Client: My target is a PD-(D/E)XK nuclease superfamily protein from a viral metagenome. The site mixes hydrophobic strand residues with acidic ones, so a nanobody has to cover greasy surface without stranding charges away from water.

The target sequence is: MYVNDTGFASVTEILRPFIDDRWFSDEAAERGSAIHSAAAAFLQGLFVPPLKPEWRGYFESFKKWSDIIDEVVLIEERLTDTAIGFTGQADMIIRIKGDEGYSLPDIKTGQSKLDIWMVQSAAYRHLAKTVKGIDTIRGFPVRPKPDGSGVLPVGDYARNYAKDFNDFVSALNCHKRFCKNKKEVANHG

The starting nanobody is: QVQLQESGGGLVQAGGSLRLSCAASGTDRSILVMGWYRQAPGKERELVASIISGGGTNYADSVKGRFTISRDNAKNTVYLQMNSLKPEDTAVYYCAVSQVIRVGKPPEFEYWGQGTQVTVSS

Consultant: All structures and outcomes here are computed, with no experiment behind them. Numbering runs sequentially along each chain, not by an antibody scheme. Each design is compared with the parent, meaning the best design so far.

Client: Is the variant with binder edits L32V and I101G predicted to be the better binder?

Consultant: No, predicted far worse. In the parent, Leu32 in CDR1 rests on target Val73, while Ile101 in CDR3 touches target Gln44 and pairs its backbone with target Val72. The variant has no reliable modelled placement. Both edits remove hydrophobic surface, but neither can be blamed alone.

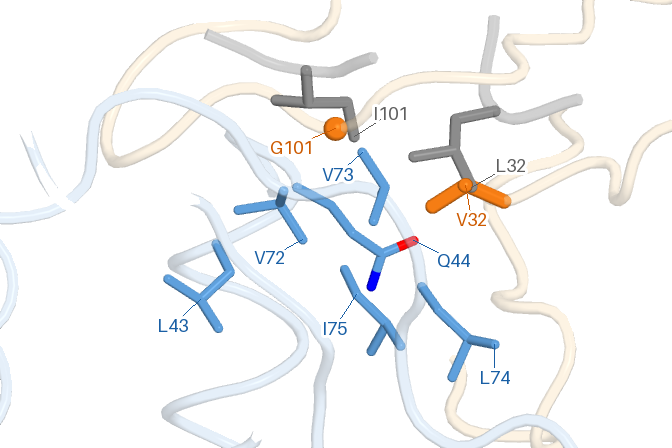
L32V and I101G near target Leu43, Gln44 and Val72 to Ile75, with old side chains gray, new ones orange and target residues blue. In every panel, a dashed line is a polar contact in that particular model; the text follows the consensus of the predictions, so the two can differ.

Client: How would V100T change the interaction with the target?

Consultant: It is predicted to weaken it greatly. Val100 in CDR3 lies against target Glu71, and with threonine no convincing complex emerges. The two side chains have nearly the same shape, so the likely problem is a hydroxyl where a methyl belongs.

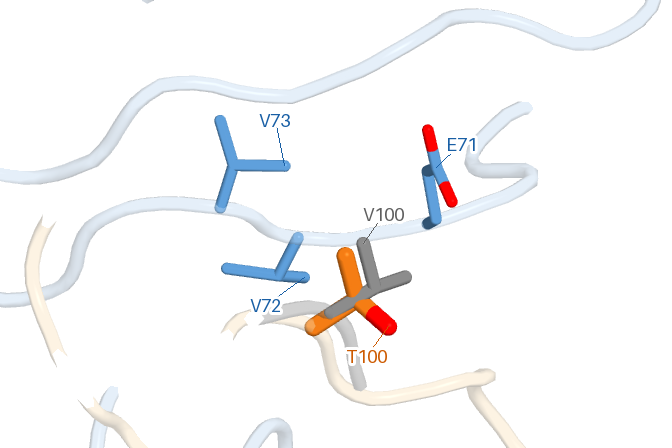
V100T beside target Glu71, Val72 and Val73.

Client: Is binding better after I52Y with R102N, or not?

Consultant: Not. It is predicted to be much worse. Ile52 in CDR2 contacts target Gln44 and Leu46, and Arg102 in CDR3 forms a salt bridge with target Glu71. The edited binder cannot be placed with confidence. Added bulk, lost charge or both could be responsible.

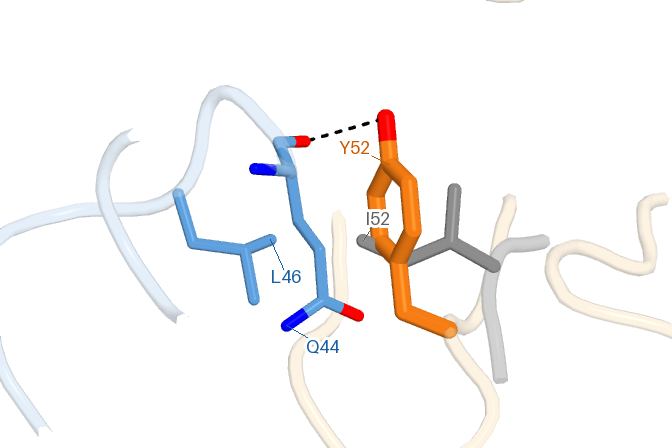
I52Y beside target Gln44 and Leu46.

Client: Does L32F turn this into a better or a worse binder?

Consultant: Neither; predicted binding stays comparable. Where leucine meets only target Val73, phenylalanine spans Val72 to Ile75. CDR2 also gains contacts, including a hydrogen bond from Ser53 to target Glu77, but CDR1 gives up contacts with target Glu77, Lys132 and Ile134. These changes may cancel, and the starting design remains the parent.

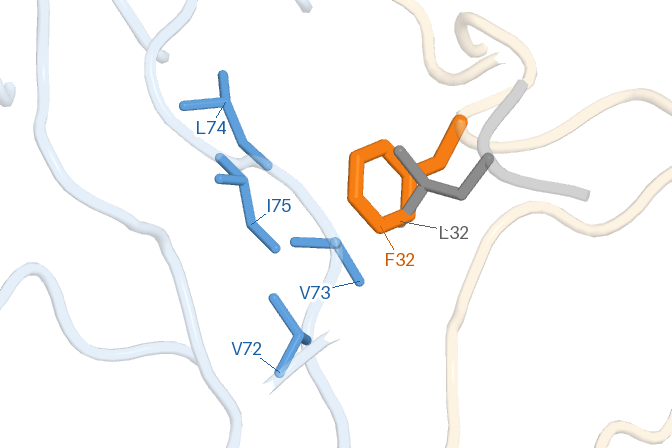
L32F beside target Val72, Val73, Leu74 and Ile75.

Client: Would leaving out D28W with I101Y mean missing a better binder?

Consultant: No, predicted binding declines sharply. Asp28 in CDR1 lies against target Lys132 and hydrogen bonds to it through the backbone, while binder Ile101 sits at the strand pairing. With both turned aromatic, no dependable arrangement appears. Either ring might crowd the interface.

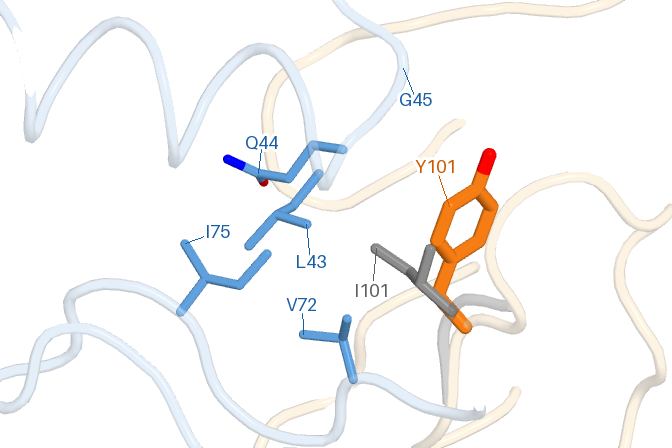
I101Y among target Leu43, Gln44, Gly45, Val72 and Ile75.

Client: Is the I101R variant predicted to be the better binder?

Consultant: No, predicted far worse, with no credible bound structure. Binder Ile101 sits by target Gln44 and Val72, and arginine brings a long, charged chain there. I infer a need for compact hydrophobic bulk, which also fits the designs containing glycine or tyrosine here.

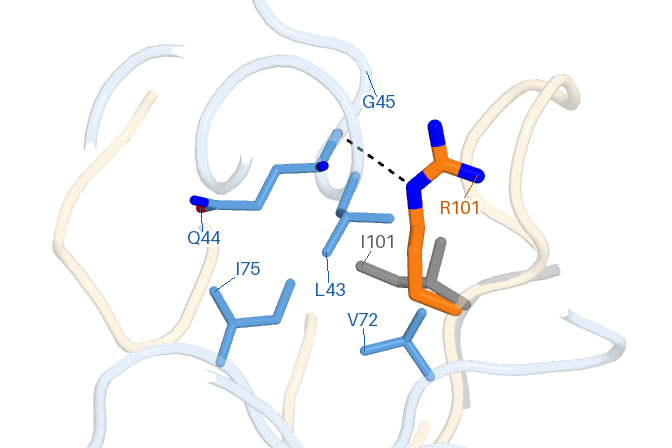
I101R among target Leu43, Gln44, Gly45, Val72 and Ile75.

Client: How would R29M with G56L change the interaction?

Consultant: It is expected to weaken it severely. Arg29 in CDR1 leans on target Ile134, and Gly56 in CDR2 just grazes target Leu46. One edit removes a charge and the other adds bulk, but the variant's placement is uncertain and their effects cannot be separated.

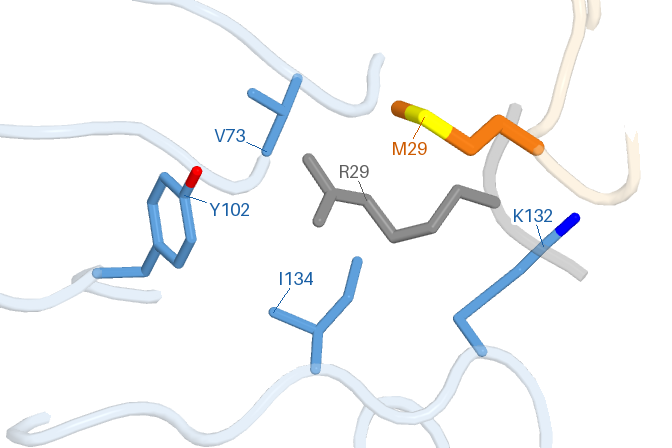
R29M near target Val73, Tyr102, Lys132 and Ile134.

Client: Is binding better after R29Y, or not?

Consultant: Not. The prediction is far worse. Tyrosine could in principle cover target Ile134 as binder Arg29 does, yet no trustworthy complex results. A rigid, neutral ring may be a poor substitute for arginine's reach and charged tip.

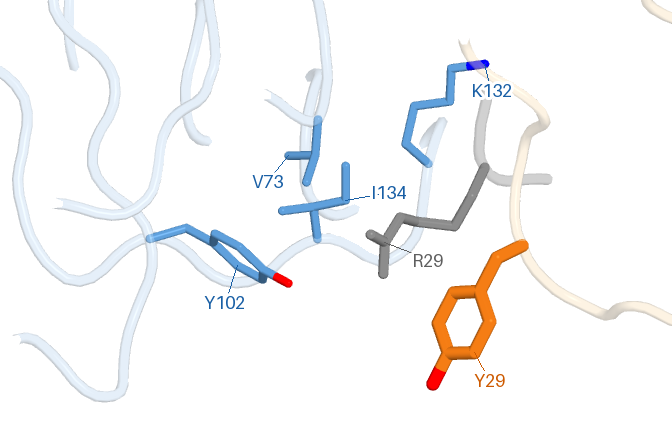
R29Y near target Val73, Tyr102, Lys132 and Ile134.

Client: Does V100M make a better or a worse binder?

Consultant: A much worse one, as modelled. Binder Val100 sits against target Glu71, whereas the methionine variant finds no clear fit. Since threonine also fares badly, this position seems to need both a short, branched shape and a nonpolar surface.

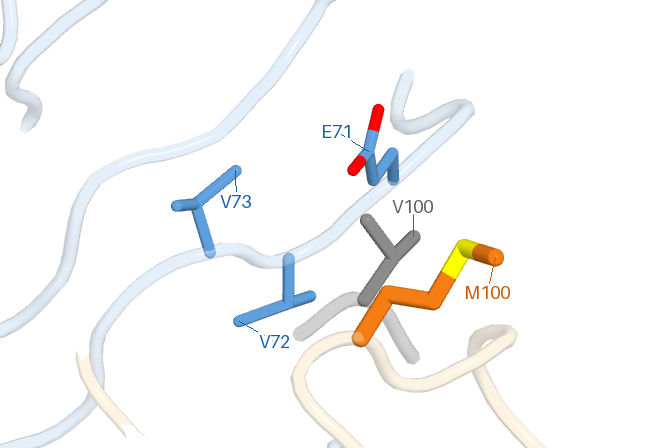
V100M beside target Glu71, Val72 and Val73.

Client: Would dropping V103P from the panel mean missing a better binder?

Consultant: Yes, keep it; it is predicted to bind better. Val103 in CDR3 touches target Leu43, while proline settles against target Ile69 and Val72. Its ring offers nonpolar surface and restricts the backbone, which may hold the loop in a suitable shape. This design becomes the parent.

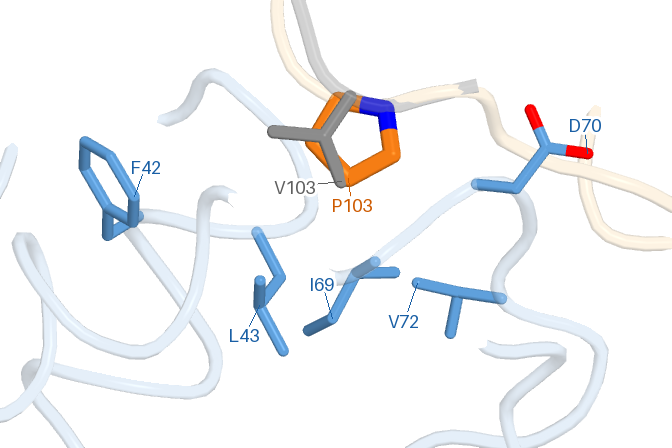
V103P among target Phe42, Leu43, Ile69, Asp70 and Val72.

Client: Is the R29K variant predicted to be the better binder?

Consultant: No, predicted far worse. Binder Arg29 still contacts target Ile134 in the parent, and lysine leaves the docking unresolved. Positive charge alone appears insufficient. Arginine's flat, hydrogen-bonding guanidinium group may be what lysine, tyrosine and methionine all lack.

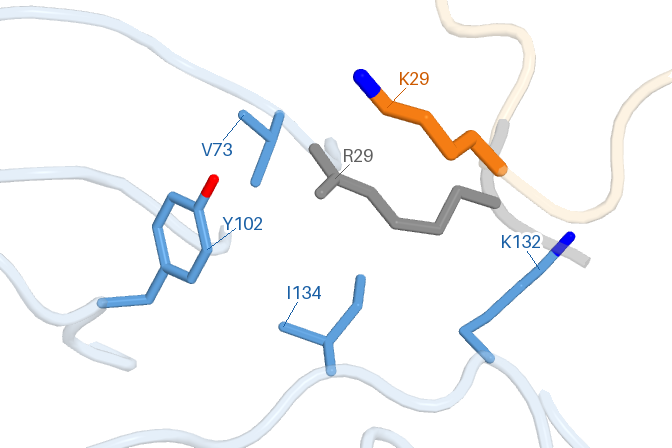
R29K near target Val73, Tyr102, Lys132 and Ile134.

Client: How would L32W change the interaction?

Consultant: It would weaken it greatly, by prediction. Binder Leu32 rests on target Val73, but tryptophan yields no reliable complex. Given that phenylalanine is tolerated, the double ring is probably too large for the space along this strand.

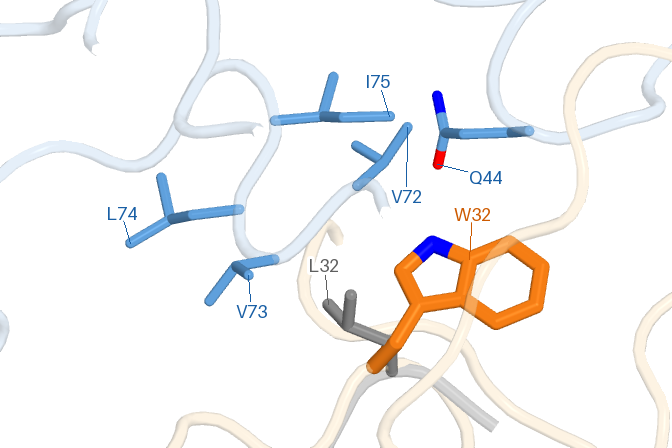
L32W near target Gln44 and Val72 to Ile75.

Client: Is binding better after L32F with G56S, or not?

Consultant: Predicted better, yes. Binder Phe32 widens the contact from target Val73 to the whole stretch from Val72 to Ile75. Binder Ser56 hydrogen bonds to target Gln44, where glycine only brushes Leu46. The nanobody also shifts: its Ser53 replaces its Ser30 as partner to target Glu77, its Asn58 reaches target Leu46, its Ile101 presses on target Val72, and its Arg102 loses the salt bridge to target Glu71. L32F alone is neutral on the earlier parent, but neither edit is isolated on this one, so they share the credit. Both carry forward.

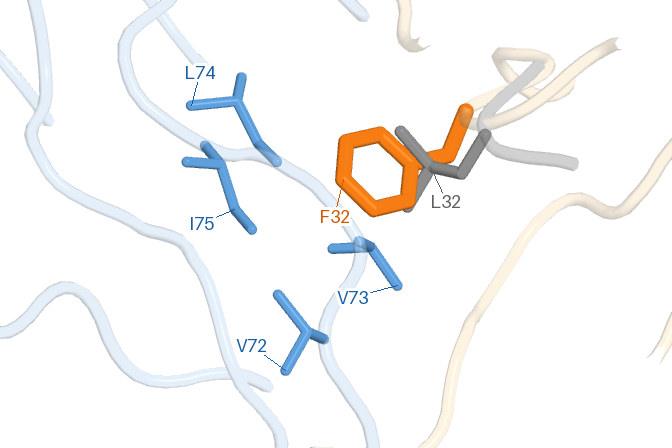
L32F beside target Val72, Val73, Leu74 and Ile75.

Client: Does F32M make a better or a worse binder?

Consultant: A worse binder, in the prediction. Methionine keeps the contacts with target Val73, Leu74 and Ile75 but loses Val72. A flat, rigid phenyl ring probably covers this strand better than a flexible chain, so the parent keeps Phe32.

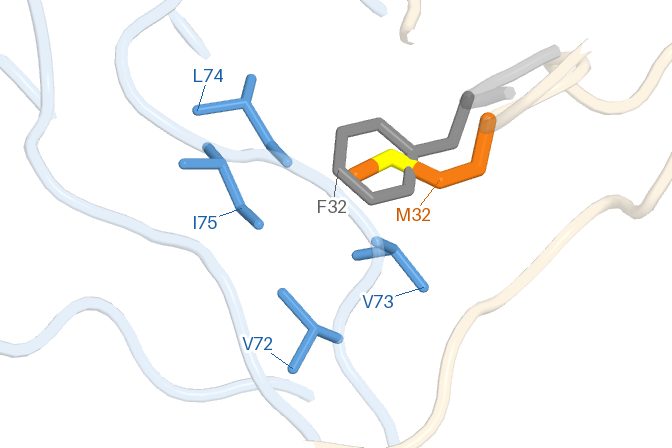
F32M beside target Val72, Val73, Leu74 and Ile75.

Client: Would leaving out G104S mean missing a better binder?

Consultant: No, drop it; predicted binding declines. Gly104 in CDR3 makes backbone hydrogen bonds with the backbone of target Phe42 and Leu43. Serine keeps the Leu43 bond but merely rests against Phe42. Glycine may allow a backbone geometry that a side chain disfavors.

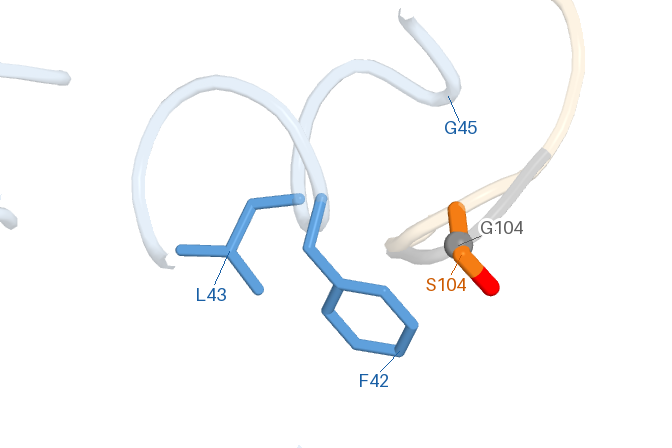
G104S near target Phe42, Leu43 and Gly45.

Client: Is the Q99F variant predicted to be the better binder?

Consultant: Yes, predicted better. Gln99 in CDR3 hardly reaches target Val73, and phenylalanine only skims Val72 and Val73, so the contacts do not explain the gain. Q99F joins the parent.

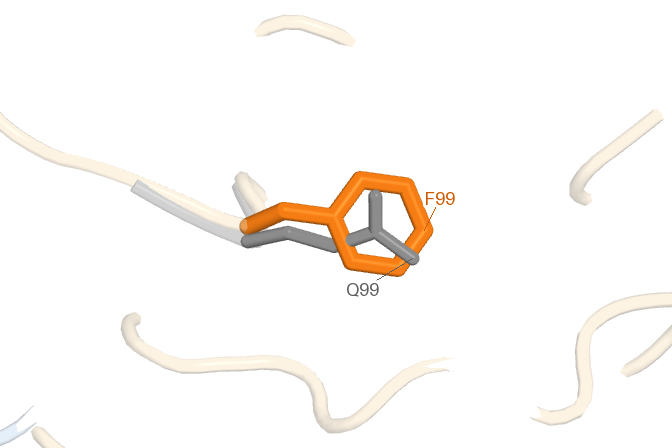
Q99F, with no target residue close enough to be drawn.

Client: How would G54S change the interaction?

Consultant: It likely wouldn't change it; predicted binding is about the same. Gly54 in CDR2 sits at the fringe of target Ile75, Glu76 and Glu77. Serine makes fuller contact with Glu77, but binder Ile52 loses target Ile75, perhaps an even trade. The parent keeps glycine.

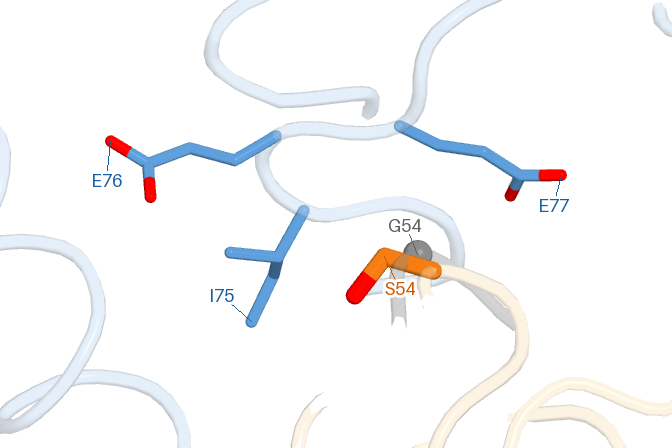
G54S near target Ile75, Glu76 and Glu77.

Client: Is binding better after G104V, or not?

Consultant: Not. It is predicted to be far worse. Like serine, valine touches target Phe42 and keeps the backbone bond to Leu43, while losing glycine's bond to Phe42. The contacts do not explain the larger penalty, though valine's branching may strain the loop further.

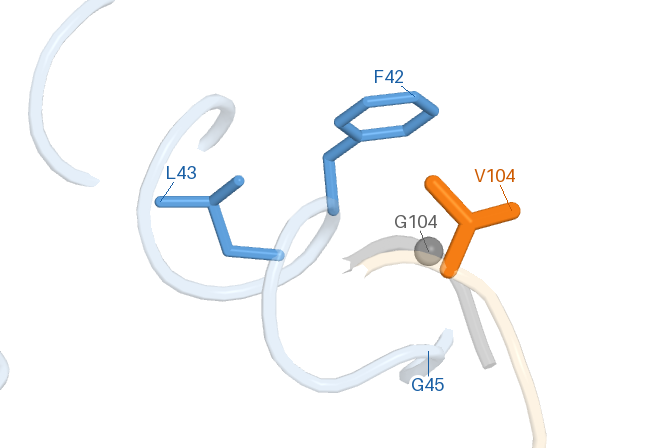
G104V near target Phe42, Leu43 and Gly45.

Client: Which design is best overall?

Consultant: The one carrying L32F, G56S, Q99F and V103P. It is predicted to bind far better than the start, and its interface is modelled with confidence.

Its sequence is: QVQLQESGGGLVQAGGSLRLSCAASGTDRSIFVMGWYRQAPGKERELVASIISGGSTNYADSVKGRFTISRDNAKNTVYLQMNSLKPEDTAVYYCAVSFVIRPGKPPEFEYWGQGTQVTVSS

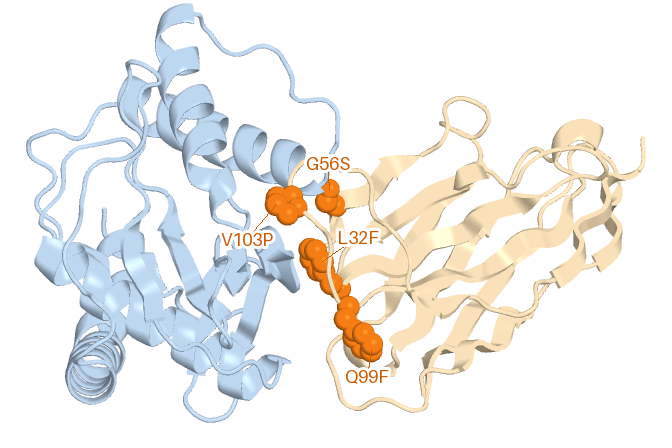
The final complex, with the target pale blue, the binder pale orange and side chains that differ from the start as orange spheres.

Client: What does this target want from a binder?

Consultant: The predictions favor closely fitted nonpolar side chains along the target strand from Glu71 to Ile75. In the binder, that means Phe32 across the strand, branched Val100 and Ile101 beside it, and Pro103 against target Ile69 and Val72. Backbone hydrogen bonds anchor CDR3, from Ile101 to target Val72 and from Gly104 to target Phe42 and Leu43. Binder Phe99 is favored too, for unclear reasons.

Polar contacts surround that core. In the final model, binder Arg29 hydrogen bonds to target Tyr102, and binder Ser30, Ser53 and Ser56 bond to target Lys132, Glu77 and Gln44 respectively. Binder Arg102 forms a salt bridge with target Asp70.

The predictions argue against tryptophan or methionine at binder position 32, threonine or methionine at 100, arginine at 101, and replacing Arg29 or Gly104. They also favor caution with edits that look conservative, since both R29K and V100T carry large predicted penalties.